Designing a minibinder for an HTH gntR-type domain-containing protein

Target sequence: MIPIRAATTAQQVHDWLYRCVLRGDLLPGTRLSETEIAAQVNLSRQPVREAFIRLAADGLAEVLPQRGTYIGRISMRAVLSARFIREAVESDLARHVAATRPDLTAMAAELTVQERCDVEGDVPGFIESDDRFHRAMALAADQGAVWQDLERLKAQMNRLRHLSMRVFDRSQTIAQHRAVLTALQAGDADGAEDAIRTHLRQMLTELPQMAAAHPDYFTD

Starting binder: MSEFEEFLRALQSASEDEFLKLLKREIEKFEKNPEAFSESERQLLSHFKRNFPHIKEQFKEFFRR

Predicted structure:
Amino acid sequence: MIPIRAATTAQQVHDWLYRCVLRGDLLPGTRLSETEIAAQVNLSRQPVREAFIRLAADGLAEVLPQRGTYIGRISMRAVLSARFIREAVESDLARHVAATRPDLTAMAAELTVQERCDVEGDVPGFIESDDRFHRAMALAADQGAVWQDLERLKAQMNRLRHLSMRVFDRSQTIAQHRAVLTALQAGDADGAEDAIRTHLRQMLTELPQMAAAHPDYFTD
Amino acid sequence: MSEFEEFLRALQSASEDEFLKLLKREIEKFEKNPEAFSESERQLLSHFKRNFPHIKEQFKEFFRR
């Protein structure tokens, strides 16, 4: 699990657990202990219990009466929903960015970060850079608020990404990002749309394979 | 929680039979009364509307419908 500084609020405990779930540090079926977490973060049980309730409200945990709190399975429906929505939005953003040709330095910088993370085997860093790459495209299109709305949809997809990026070839993802950036730099709206759709459709192949390999991690 | 937030949550948990119906229904609500939505919600729904044929095609191809 990610190391934590002593937490000061239920929100800080929630945010820490949320990241641990998304990163695969807390796998589906893992039991959460209020007492153990409270000791680890140096808090009473009350803010930890509140954090567990918030995690359940996010759809990432289940509070089972008299059984405790358990990390939930990854919802395949939520992953697919997020993927279809992202393709719709990001294909439009890619066309717009190619047409207006804004500064793409922030996007280009993330490819360098991704290459470094790949060499180092830093999967969490790779996923964070992947998020910044796509966010930078949305910002370049002046649609940061739209991206904010998309962030709420991506939790289950990010759980899948942290599993799949340990198994599948990350260099393919970097090549796909480079194809997007190259088309944007060329002002090629059709090429940019095609590149981003190809990239986002990769998950349609990866999800069934991950579910077959780990049937106990997925639901729906 | 707002009506739009309820829509997004419903979309994430929608069955194969419900996903396209929910999406189409929300696009139709947007078309009839855009002013009921915030600026960012209108931007997002505009993306959904423009891309609905692609979403439908990819959805059918993935589920073989």

All structures and outcomes here are computed predictions rather than laboratory measurements.

Problem: Binder F48, in helix 3, rests against target I85. What does F48L do?

Solution: It is predicted to stabilize the complex and becomes the template, the design on which further mutations are made. L48 still meets target I85, and binder I55 gains contact with target F84, although binder L11 loses a backbone hydrogen bond to target S81. The smaller side chain may let the helix settle more snugly.

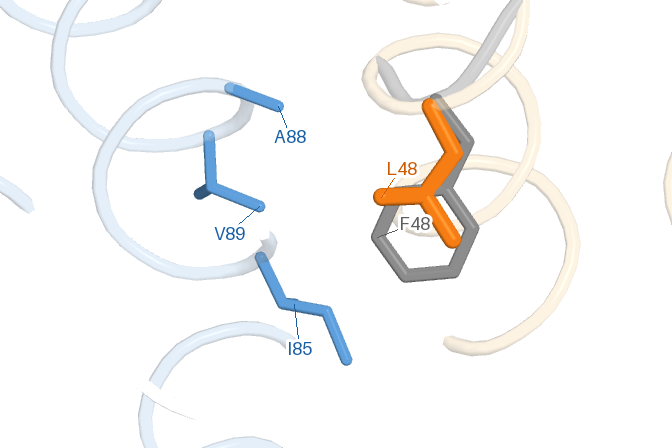
F48L near target I85, A88 and V89, with the old side chain gray, the new one orange and target residues blue. In every panel, a dashed line is a polar contact in that particular model; a bond that most other predictions lack is treated as absent in the text.

Problem: Binder E3 has no steady partner, S15 grazes target R77, Q43 touches target V146, and F62 lies against target L80, L204 and P208. How does E3A+S15P+Q43L+F62Y fare?

Solution: It ranks about level, so the template stays. Y62 keeps target L80 and L204 but loses P208, while the other positions behave as before. Largely preserved packing probably explains the tie.

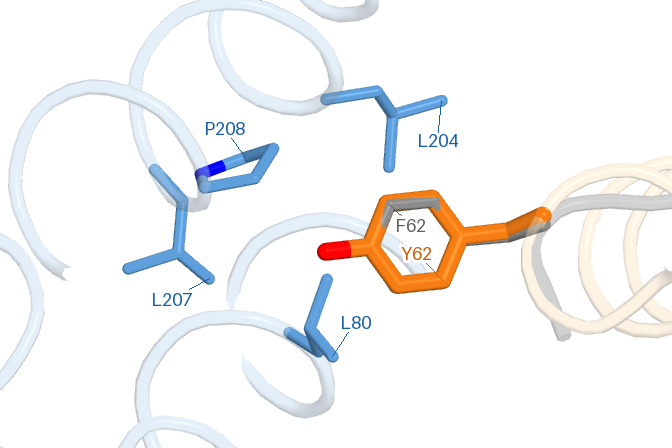
F62Y beside target L80, L204, L207 and P208.

Problem: Binder Q12 touches target A78 and L153 and hydrogen-bonds to both backbones, while H54 leans on target R197. What follows from Q12M+H54E?

Solution: The ranking hardly moves, and the template is kept. M12 retains the backbone bond to target A78 and fits against S81, A82 and L153. E54 forms a salt bridge with target R201 but approaches the negative E87, so gains and losses may cancel.

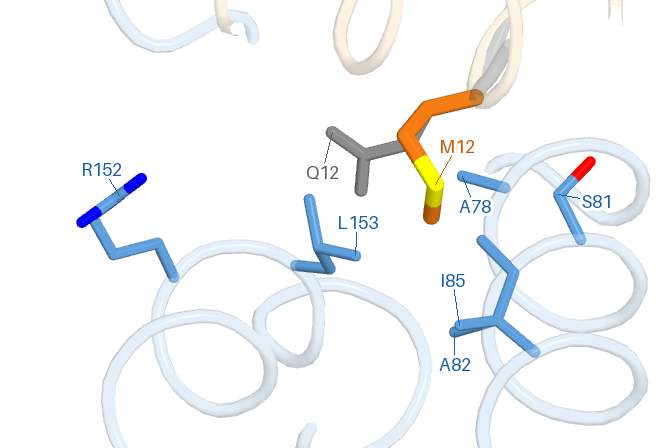
Q12M among target A78, S81, A82 and L153.

Problem: Binder A14 grazes target R77, F19 covers target S81 and F84, and Q43 meets target V146. Binder N51 hydrogen-bonds to target S91, D92, R197 and the A88 backbone. What about A14E+F19I+Q43V+N51R?

Solution: This mutant ranks far lower. R51 trades its hydrogen bonds for salt bridges with target D92 and E193, close to the positive R197, and I19 scarcely reaches the target. These changes probably outweigh E14's backbone bond to target R77 and V43's added contact with target Q143, though no mutation is isolated.

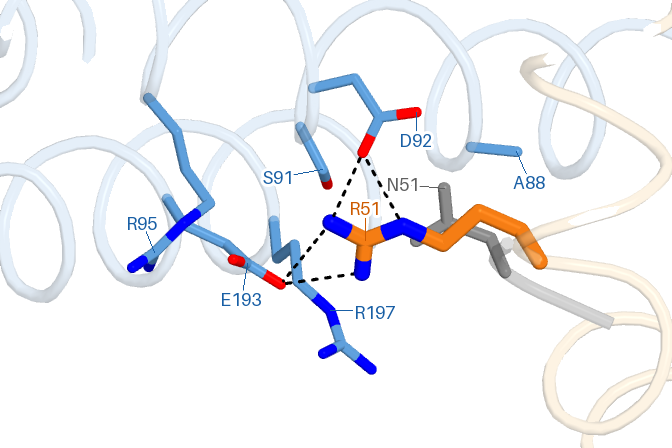
N51R with target A88, S91, D92, E193 and R197.

Problem: Binder Q12 sits against target A78 and L153. How does Q12Y compare with the template?

Solution: It comes out behind in the prediction. Y12 touches both residues and hydrogen-bonds to the backbone of target Q156, but the bonds to A78 and L153 disappear, and binder I55 leaves target F84. The rigid ring may fit less easily than a flexible chain.

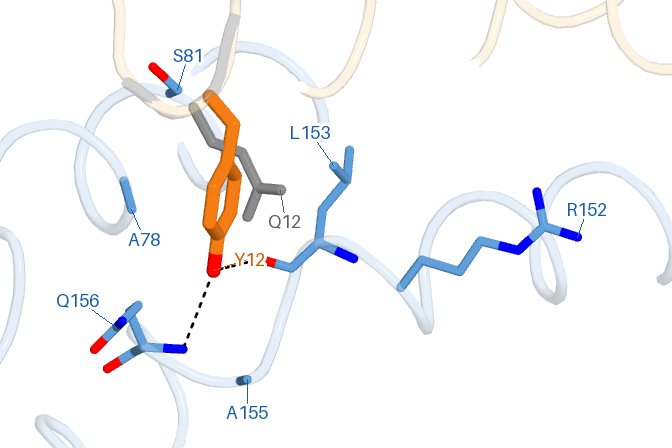
Q12Y near target A78, L153 and Q156.

Problem: With binder Q12 against target A78 and L153, and Q43 against target V146, what does Q12R+Q43T do?

Solution: The pair is predicted to destabilize the complex. T43 touches target Q143 and V146, while R12 keeps only the backbone bond to target A78. Lost packing at binder position 12 is a plausible cause, since a charged group suits these nonpolar partners poorly.

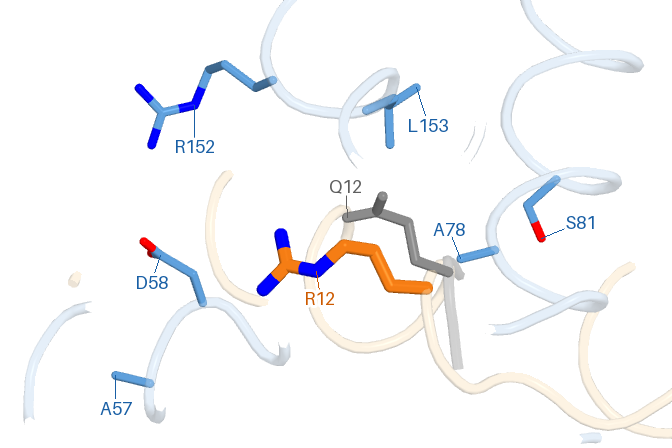
Q12R near target A78, R152 and L153.

Problem: Binder R9 grazes target A57, L48 meets target I85, R50 forms a salt bridge with target D92, and F63 touches target L80. Where does R9K+L48F+R50P+F63Y land?

Solution: It ranks lower. K9 changes little, P50 loses the salt bridge, and Y63 only brushes target L80. F48 still meets target I85 but undoes the earlier favorable mutation, and proline may also distort helix 3.

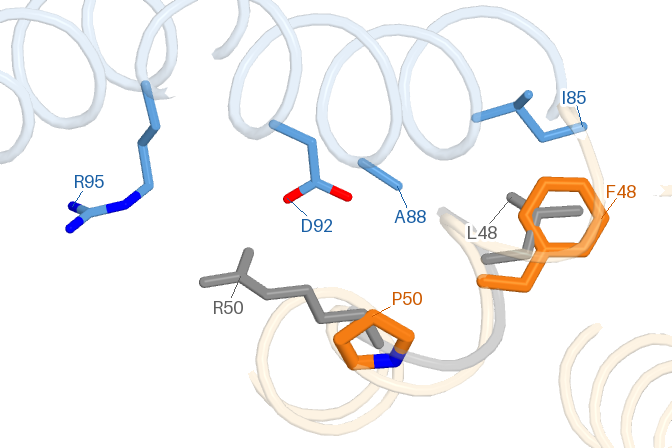
L48F+R50P opposite target I85, A88, D92 and R95.

Problem: Binder L11 touches target I85, I55 target F84 and A88, Q58 target F84 and R201, and F62 target L80, L204 and P208. What comes of L11H+I55R+Q58E+F62G?

Solution: The mutant falls far behind in the prediction. H11 shifts from target I85 to A78 and S81, G62 gives up nearly all packing, and R55 sits near the like-charged target R197 and R201. E58 pairs with target R201 but lies near E87. Lost hydrophobic contact and charge repulsion probably both contribute.

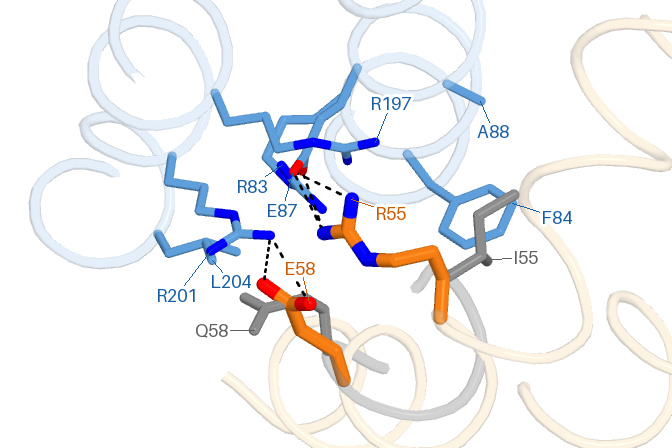
I55R+Q58E among target F84, E87, R197 and R201.

Problem: Binder L11 rests on target I85, and Q43 on target V146. How does L11K+Q43S perform?

Solution: It ranks much lower, and its placement on the target is too uncertain to read contacts. Because Q43 is replaced without evident cost in an earlier mutant, the likelier culprit is lysine's charge beside the hydrophobic target I85.

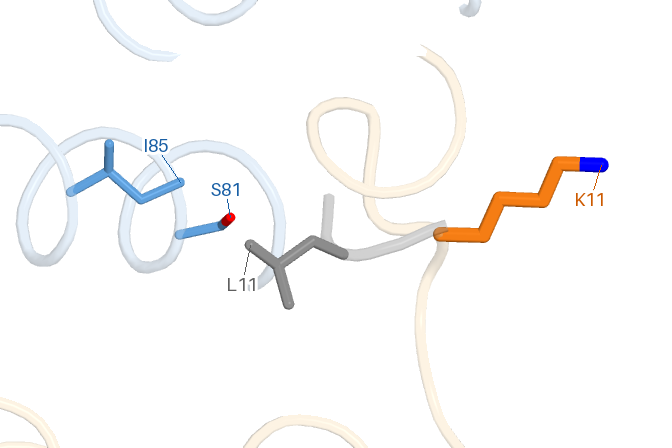
L11K near target S81 and I85, with the mutant laid onto the template's pose.

Problem: Binder Q43 and L44 both touch target V146, L48 meets target I85, and H54 lies along target R197. What is the effect of Q43K+L44I+L48F+H54S?

Solution: A less stable complex is predicted. K43 adds target Q143, I44 adds target L150, and F48 keeps target I85, but S54 hardly reaches target R197. The shorter side chain at 54 and the return of phenylalanine at 48 may outweigh the additions.

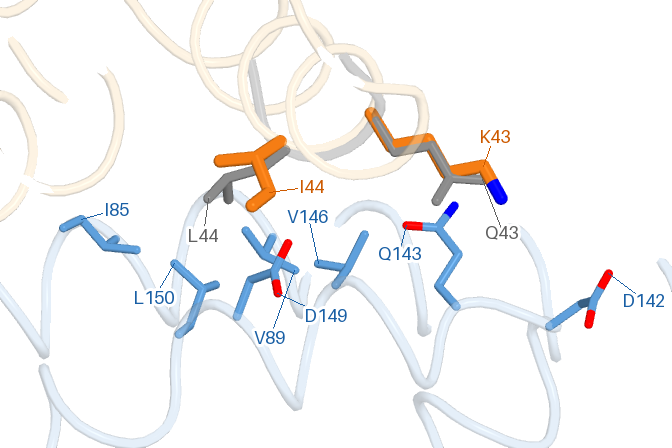
L44I+Q43K beside target Q143, V146, D149 and L150.

Problem: Binder L8 lies against target L153, while E41 skims target D149. What happens with L8R+E41N?

Solution: It is predicted to destabilize the complex greatly. N41 still skims target D149, but R8 loses most of the contact with target L153, and packing loosens at binder I55, F62 and F63. Replacing a hydrophobic anchor with a charge is the likely cause.

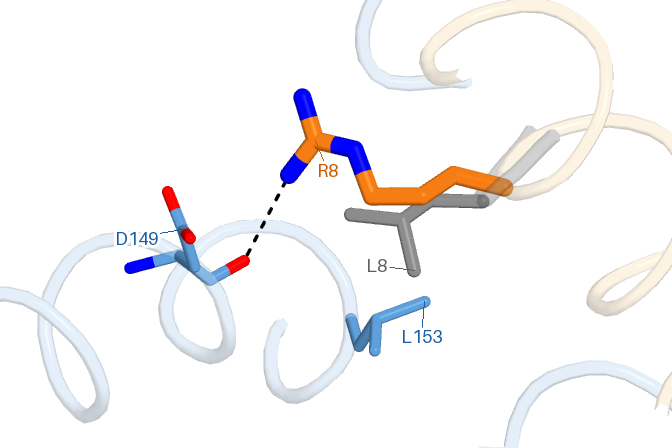
L8R next to target D149 and L153.

Problem: Binder R9 has only a glancing contact with target A57. Does R9M change the ranking?

Solution: It is essentially unchanged, and the template stands. M9 finds no lasting partner, suggesting that this position contributes little.

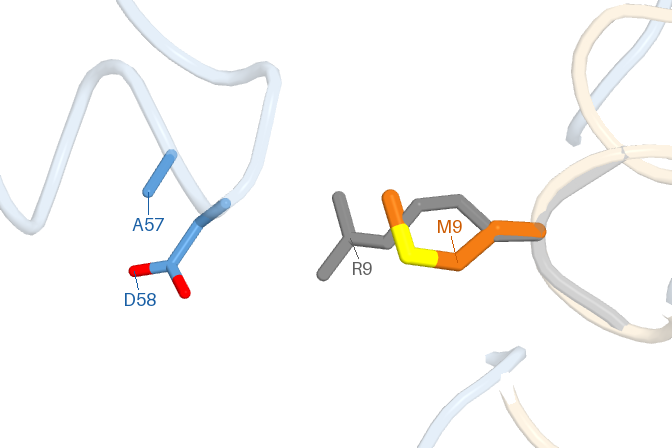
R9M near target A57 and D58.

Problem: Binder S13 hydrogen-bonds through its backbone to target R77. What does S13E bring?

Solution: The prediction is a near tie, so the mutation is not kept. E13 makes the same bond, presumably because it does not depend on the side chain.

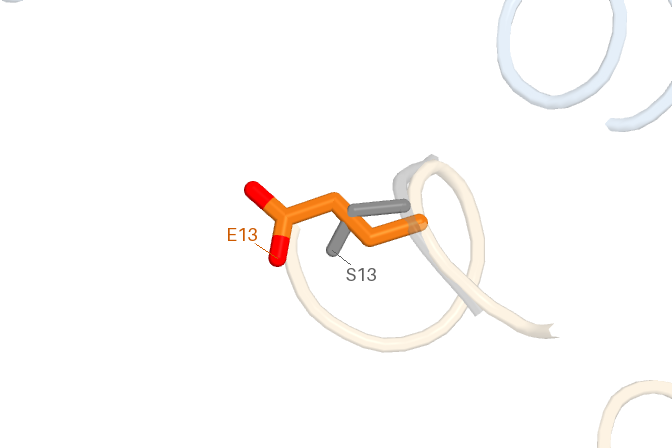
S13E, with no target residue close enough to draw.

Problem: Binder Q12 touches target A78 and L153, and S40 touches target A145 and hydrogen-bonds to D149. Binder E41 skims target D149, and Q58 meets target F84 and R201. How does Q12G+S40A+E41S+Q58R rank?

Solution: It comes out far behind in the prediction. S41 changes little, but G12 keeps only its backbone bond, A40 loses the bond to target D149, and R58 exchanges its packing for a position near the positive target R201. Several losses probably add up.

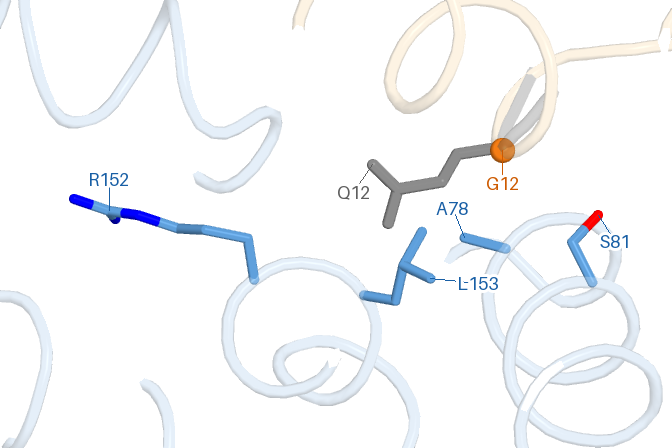
Q12G with target A78, S81, R152 and L153.

Problem: Binder L44 touches target V146, and F63 touches target L80. What results from L44F+F63Y?

Solution: The mutant ranks higher and becomes the template. F44 reaches target I85, D149 and L150, and binder F4 and L8 gain contact with target D149. Y63 only brushes target L80, and binder Q12 loses its hydrogen bonds to target A78 and L153. The ring at 44 plausibly fills hydrophobic space, although neither mutation is tested alone.

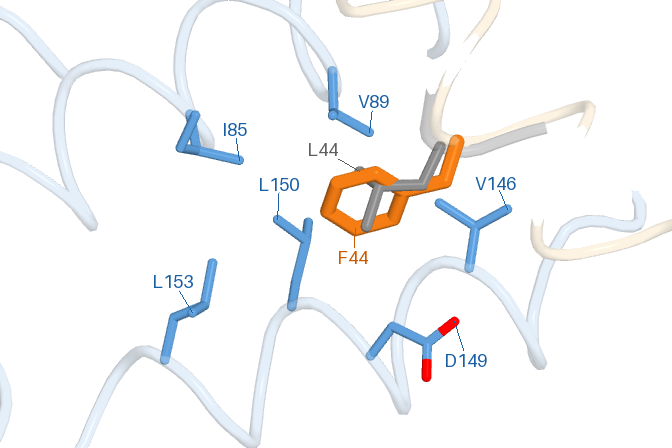
L44F among target I85, V146, D149 and L150.

Problem: In this template, binder E5 grazes target R152, E16 grazes target R77, and F59 rests on target F84. Binder L11 touches target I85 and has a backbone bond to S81. What does E5D+L11V+E16P+F59H do?

Solution: It comes out ahead in the prediction and is kept. D5 forms a salt bridge with target R152, while V11, P16 and H59 preserve their predecessors' contacts. Binder L8 adds target R152, and Q12 regains its backbone bond to target A78. Helix 1 may sit better, but no single mutation can take the credit.

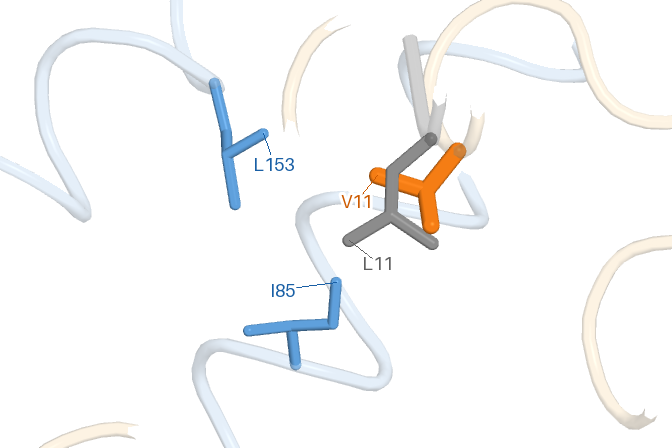
L11V beside target I85 and L153.

The best design carries E5D+L11V+E16P+L44F+F48L+F59H+F63Y. It ranks far higher than the start, and its interface is predicted with confidence.

Final binder: MSEFDEFLRAVQSASPDEFLKLLKREIEKFEKNPEAFSESERQFLSHLKRNFPHIKEQHKEFYRR

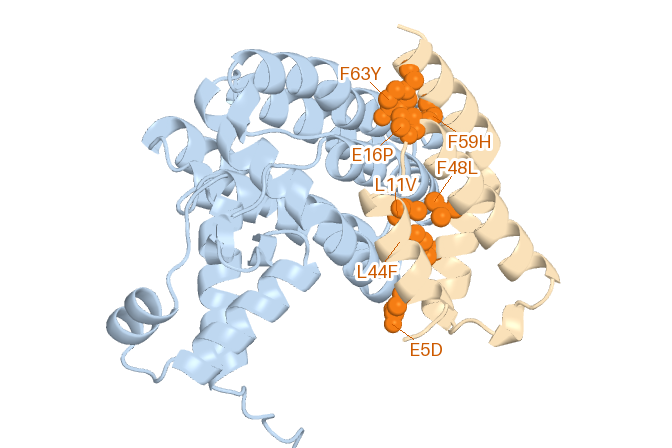
The final complex, with the target pale blue, the binder pale orange and side chains that differ from the start as orange spheres.

What does this target want from a binder? The predictions favor hydrophobic cover for target L80, F84, I85, L150, L153 and L204. On the binder, that means leucine at 8 and 48, valine or leucine at 11, and aromatic rings at 19, 44 and 62. Size appears to matter locally: leucine outranks phenylalanine at 48, whereas phenylalanine at 44 belongs to a favored pair.

Around this core, the favored designs keep polar partners. Binder H47, R50 and N51 engage target D92, N51 also bonds to target R197, and D5 pairs with target R152. Binder position 12 seems to suit a flexible, uncharged chain such as glutamine or methionine, while 9 and 13 tolerate the substitutions tried.

The predictions argue against positive charges at binder 8, 11 and 12, arginine at 51, 55 or 58 near the target's own arginines, proline at 50, and glycine at 12 or 62. These warnings come from combined mutations, so each is an inference.